The target is a YgiT-type zinc finger domain protein from Selenomonas.

Target sequence: MKNCTFCKGTTKDGFSTFTVDLENCVIVIRNVPSQICEQCGETYYSTEVMQQLFRIAQDVRHNMTEIVIVNYQTAA

Starting minibinder: SSDEDDEAIDSEAREFSELLEAAKKAKSRERLRRIADRFEELLRRFRRRVARRNREARVLYALMAEFFDPFLKQIDRELRERS

The two are predicted to dock like this:
């Protein structure tokens, strides 16, 4: 159990959508394991999940489309 | 010309990943601050080169820049909770 650094509320395990808007495309990664603040909704990712998100984003950046939507579980 | 650029891009991605691993292992906020300084330096070096590089380099820089701040904030959060 971790505290939210924004509002000091309690965070809970859950899933969220990670989105990054790059020059050439929008990358949407769904169902990302996350910690979500019960009070303010601020979302946190563990460092291991963030490394995986970075790797997934690197892998999909080669696509020549305007938007890429992947599932974290299957993209990992 | 493009071969050397591709190798430099791979090197910067590798350095970024190594810094992420080091930050995960940081046991003090002082060490994390030093690692953050190295991230800043890497981003500055890459930013200076990205304007004259291909699209792939610009995309990689954008990814690094997007992940930098939230990653360090999460590590700092975890360090505070451990101490």

Every structure and binding outcome here is a computed prediction, not an experimental measurement.

## Candidate 1: F71H

In the starting design, our first parent, binder F71 on helix 3 packs against target T47, M50 and Q51. Is F71H harmful or helpful?

Very harmful, the prediction says, and no reliable complex emerges. The smaller, more polar histidine probably suits the surface around target M50 poorly.

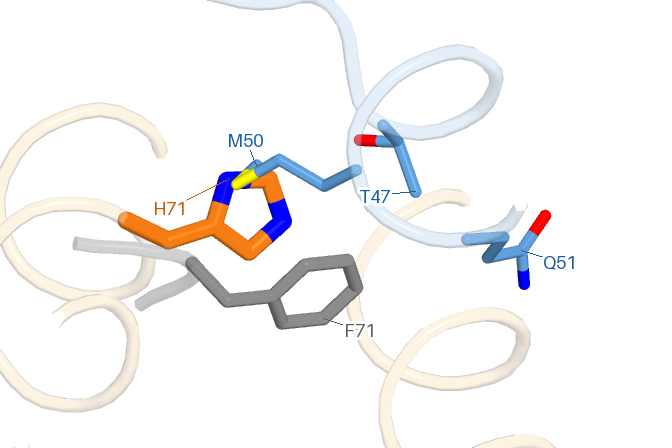
F71H beside target T47, M50 and Q51, with the old side chain gray, the new one orange and target residues blue. Throughout, dashed lines are the polar contacts of just the one model drawn; the discussion ignores those that don't recur across predictions.

## Candidate 2: E81N

Binder E81, late in helix 3, only grazes target K2. Would E81N tighten or loosen the grip?

Tighten it, as modelled, so this becomes the parent. N81 packs against target K2 and hydrogen-bonds to the N3 backbone, probably because an amide can donate a hydrogen bond where a carboxylate cannot. Binder K73 also gains contacts with target F6, E42 and T43.

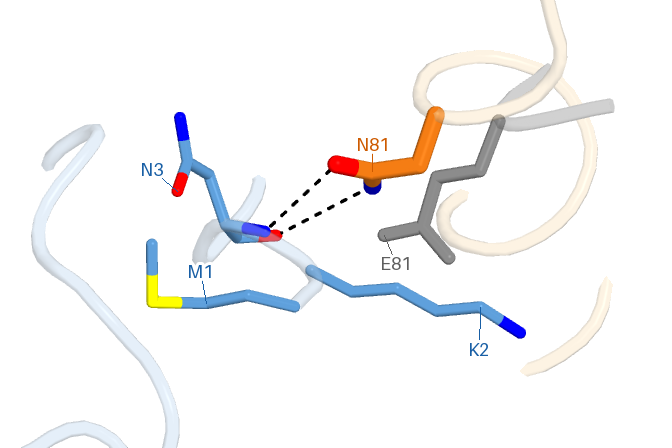
E81N with target M1, K2 and N3.

## Candidate 3: F67Y

Binder F67 on helix 3 nestles among target F18, M50, L53 and F54. Weaker or stronger: the binder with F67Y?

Much weaker, by prediction, with no dependable placement on the target. The added hydroxyl likely finds neither room nor a polar partner in this hydrophobic patch.

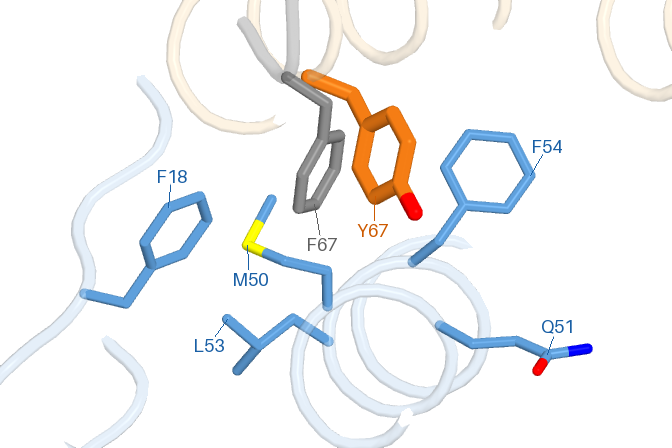
F67Y among target F18, M50, L53 and F54.

## Candidate 4: L60Y

Binder L60, also on helix 3, rests against target F54. Does the L60Y variant bind more tightly than the parent?

No; predicted binding is far weaker, and the docking becomes uncertain. Tyrosine may be too bulky for the space beside target F54.

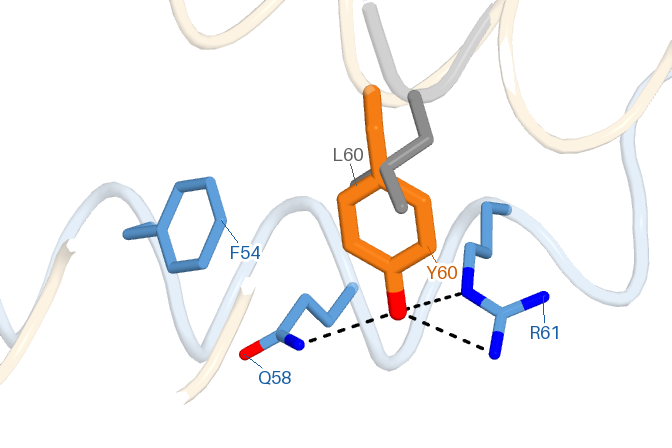
L60Y near target F54, Q58 and R61.

## Candidate 5: K73R

On helix 3, binder K73 packs against target F6, E42 and Y44, forms a salt bridge with E42 and hydrogen-bonds to the T43 backbone. Would K73R be a gain or a loss?

A predicted loss. The binder sits differently, and R73 retains only the salt bridge. Charge alone seems insufficient, with lysine's slimmer tip perhaps fitting better.

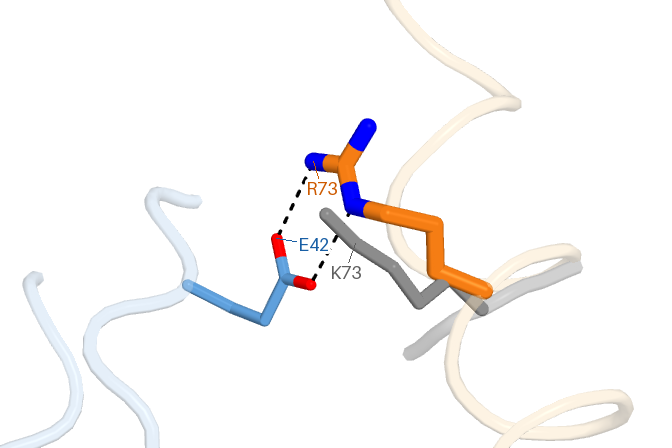
K73R near target E42, with the old binder laid onto the new pose.

## Candidate 6: V59S/A62R

On helix 3, binder V59 packs against target L22 and R61, while binder A62 just brushes L22. How does V59S/A62R alter recognition of the target?

Computed recognition improves, and both replacements are carried forward. S59 hydrogen-bonds to target N24 and R61, and R62 lies against target L22 and E23. Polar side chains plausibly suit this charged edge, though neither replacement can be credited separately.

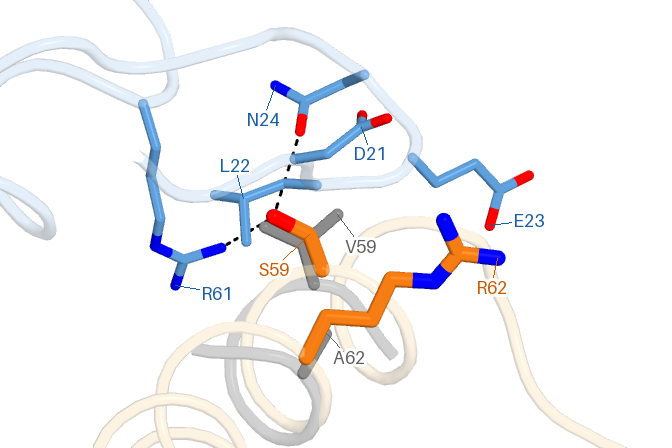
V59S/A62R with target L22, E23, N24 and R61.

## Candidate 7: F16V

From helix 1, binder F16 reaches target F54. Is F16V harmful or helpful?

Harmful, according to the model. V16 still touches target F54, but the surroundings shift: binder L20 gains contact with that ring while binder L60 loses it, and binder K24 and E56 stop packing on target T47 and H62, respectively. The larger phenylalanine may support the neighboring packing.

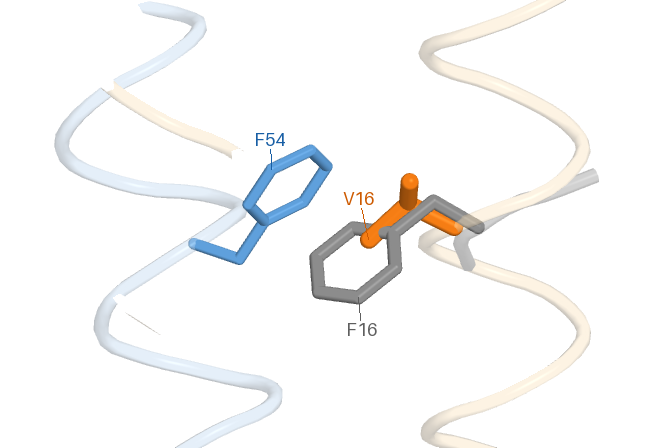
F16V beside target F54.

## Candidate 8: L63V/E78P

On helix 3, binder L63 packs against target F54 and A57, whereas binder E78 makes no lasting target contact. Would L63V/E78P tighten or loosen the grip?

Loosen it greatly, the prediction suggests, leaving no credible binding arrangement. Valine may fall short of the hydrophobic surface, and proline may disrupt the helix. Either or both could be responsible.

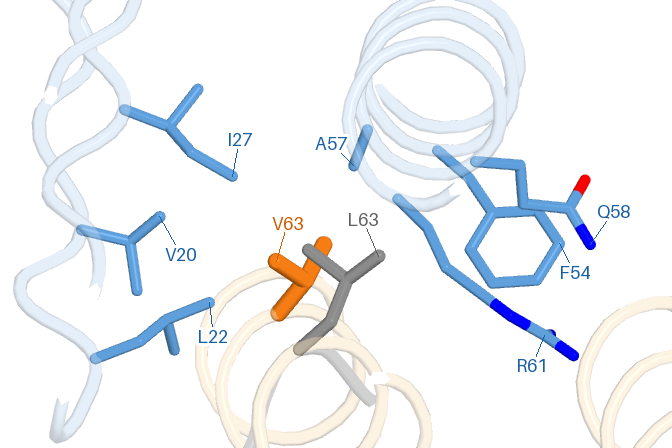
L63V with target L22, F54 and A57.

## Candidate 9: F71W

In the current parent, binder F71 packs against target M50. Weaker or stronger: the binder with F71W?

Weaker, as computed. W71 keeps that contact, while binder E56 stops packing on target H62. The contacts explain little, but alongside F71H the result suggests a site fitted to phenylalanine's size and nonpolar ring.

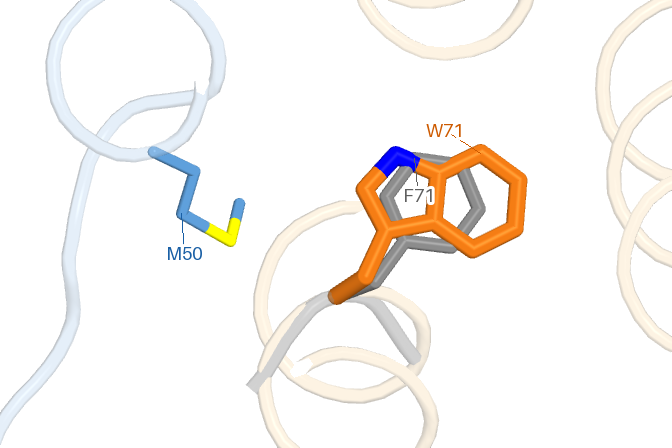
F71W against target M50.

## Candidate 10: F16R/E78R

Binder F16 leans on target F54, and binder E78 has no consistent target partner. Does the F16R/E78R variant bind more tightly than the parent?

No; modelled binding is much weaker, and the complex cannot be placed with confidence. Losing aromatic packing at binder position 16 would fit the F16V result, but the charge reversal at 78 may also matter.

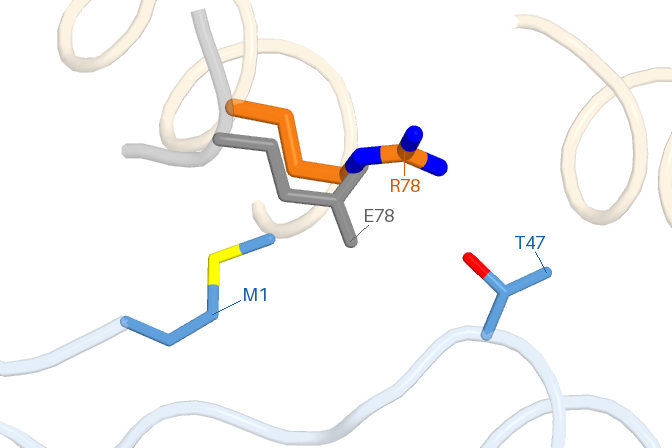
E78R near target M1 and T47, with the variant laid onto the earlier design's pose.

## Candidate 11: S17W/L63W

Binder S17 on helix 1 skims target Q51 and F54, while binder L63 sits against target F54 and A57. Would S17W/L63W be a gain or a loss?

A large predicted loss, with no trustworthy docking. The bulky tryptophans could crowd the area around target F54, although their effects cannot be separated.

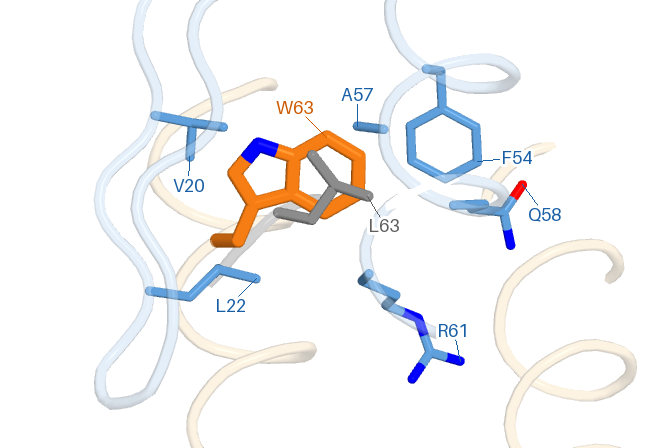
L63W with target L22, F54 and A57.

## Candidate 12: E56D

Binder E56 on helix 3 forms a salt bridge with target R61, and both packs against and hydrogen-bonds to target H62. How does E56D alter recognition?

Predicted recognition worsens sharply. D56 makes only a backbone hydrogen bond with target R61. Aspartate keeps the charge but is one carbon shorter, so it probably cannot reach the same partners.

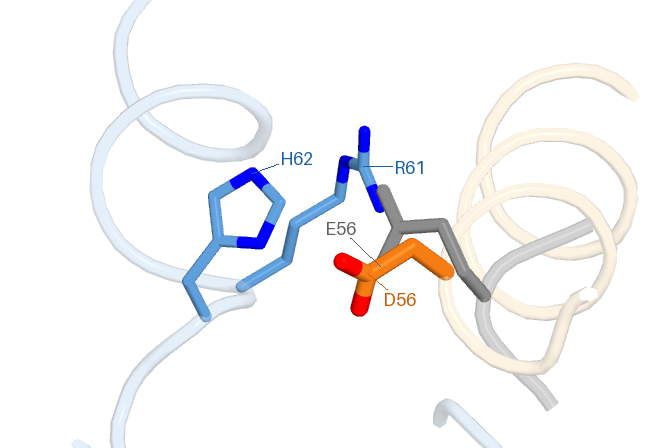
E56D with target R61 and H62.

## Candidate 13: E21W

Binder E21 on helix 1 hydrogen-bonds to target Q51. Is E21W harmful or helpful?

Very harmful, apparently, and no convincing complex is predicted. Tryptophan cannot accept that hydrogen bond as glutamate does, and its bulk may be unwelcome.

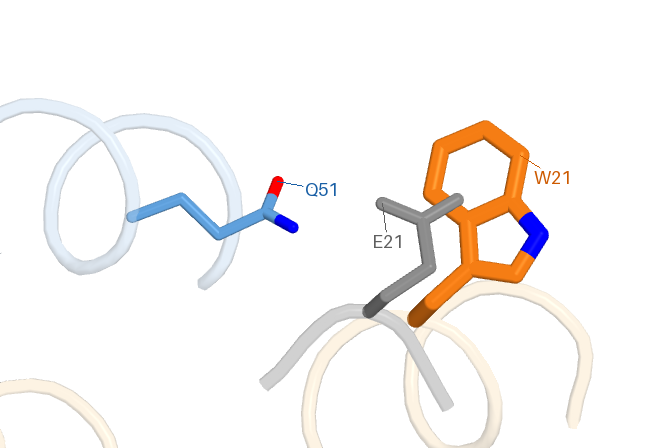
E21W near target Q51, with the variant laid onto the earlier design's pose.

## Candidate 14: R77F

On helix 3, binder R77 packs against target T5, Q35 and Y44 and hydrogen-bonds to T11 and Q35. Would R77F tighten or loosen the grip?

Tighten it, by prediction, making this the new parent. F77 gives up the hydrogen bonds but packs against target K2, T5, T11, Q35 and Y44. A flat ring likely covers the nonpolar parts of these residues better than a flexible, charged chain.

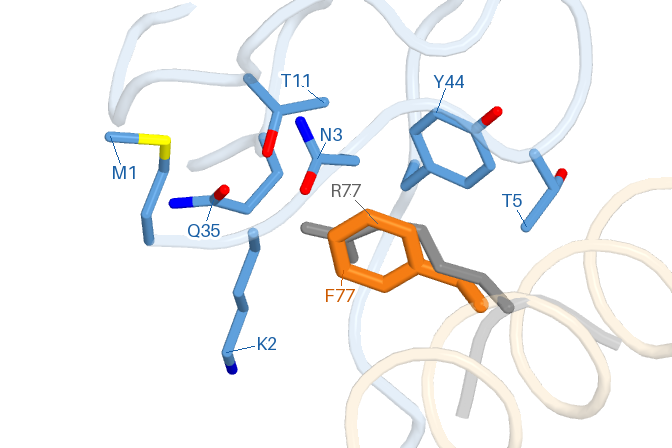
R77F among target K2, T5, T11, Q35 and Y44.

## Candidate 15: L60A/P70Q

Binder L60 packs against target F54, and binder P70, on the same helix, lightly touches target M50. Weaker or stronger: the binder with L60A/P70Q?

Far weaker, as modelled. A60 loses target F54 and only grazes R61, while Q70 meets target Y45. Binder L63 gains packing, but binder E56 stops packing on target H62 and binder S59 loses its hydrogen bond to target R61. A gap beside target F54 is a plausible cause, though this pair alone cannot establish it.

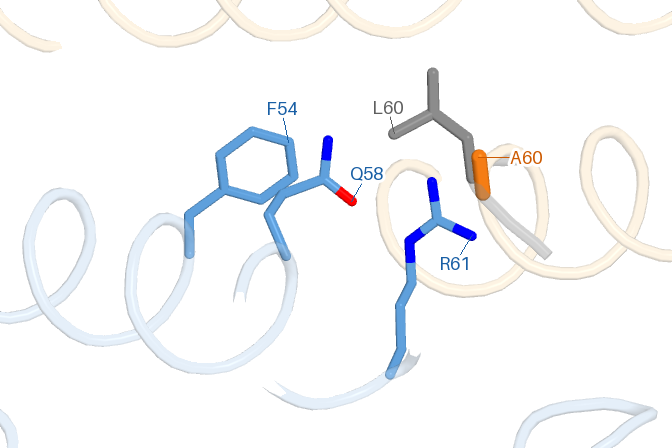
L60A near target F54, Q58 and R61.

## Candidate 16: F39M

Binder F39 lies on helix 2, without sustained target contact. Does the F39M variant bind more tightly than the parent?

No; computed binding is weaker. M39 also stays clear of the target, while binder L63 and F71 pick up target Q58 and T47, respectively. These contacts do not explain the decline, which may reflect altered packing within the binder.

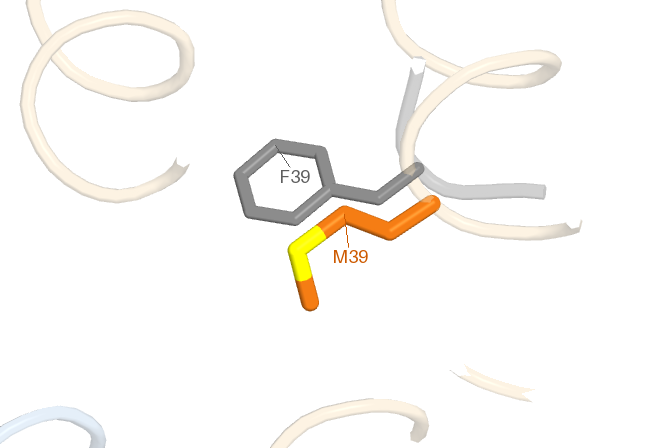
F39M, with no target residue close enough to be drawn.

## Candidate 17: P70Q

Binder P70 makes only glancing contact with target M50. Would P70Q alone be a gain or a loss?

Neither one is predicted, so the parent stays. Q70 packs against target Y45, binder Q74 hydrogen-bonds to that residue's backbone, and binder L20 reaches target F54, all without a clear benefit. This points to L60A as the main problem in candidate 15.

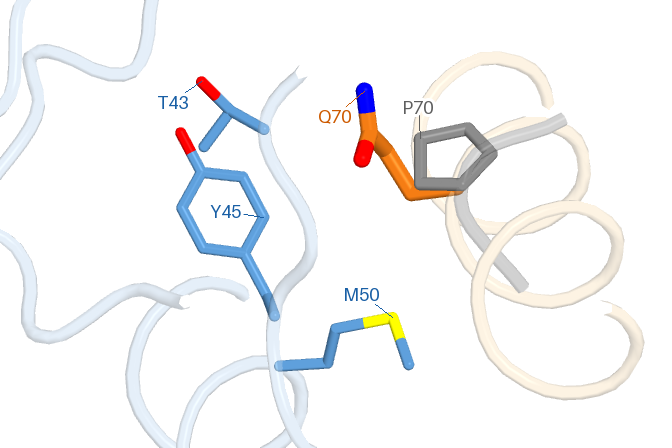
P70Q with target T43, Y45 and M50.

## What the target favors

The best design is candidate 14, carrying V59S/A62R/R77F/E81N. It has a confidently modelled interface and is predicted to bind far better than the starting design.

Final minibinder: SSDEDDEAIDSEAREFSELLEAAKKAKSRERLRRIADRFEELLRRFRRRVARRNREARSLYRLMAEFFDPFLKQIDFELRNRS

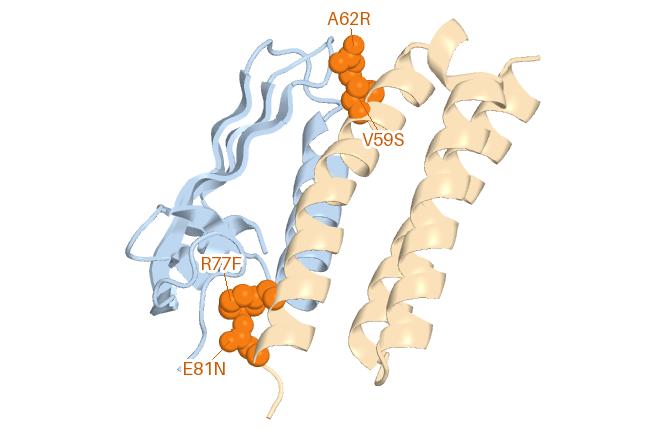
The final complex, with the target pale blue, the binder pale orange and side chains that differ from the start as orange spheres.

The predictions favor a closely fitted hydrophobic center, with binder F16, L60, L63 and M64 against target F54, binder F67 in the patch that includes target F18 and L53, and binder F71 on target M50. Phenylalanine is preferred at binder positions 16, 67 and 71, and leucine at 60. Position 63 was changed only in pairs, so the case for its leucine is less certain.

Around this center, they favor polar side chains of suitable reach: binder E21 for target Q51, binder E56 for target R61 and H62, and binder K73 for target E42 and T43. The binder's S59/R62 pair suits the edge by target R61 and E23. Near the target's N-terminus, binder position 77 does better with an aromatic ring and 81 with an amide.

The predictions argue against adding polarity or bulk to the center, shrinking its side chains, or treating residues of like charge as interchangeable. They also favor keeping binder F39, even though it lies away from the target.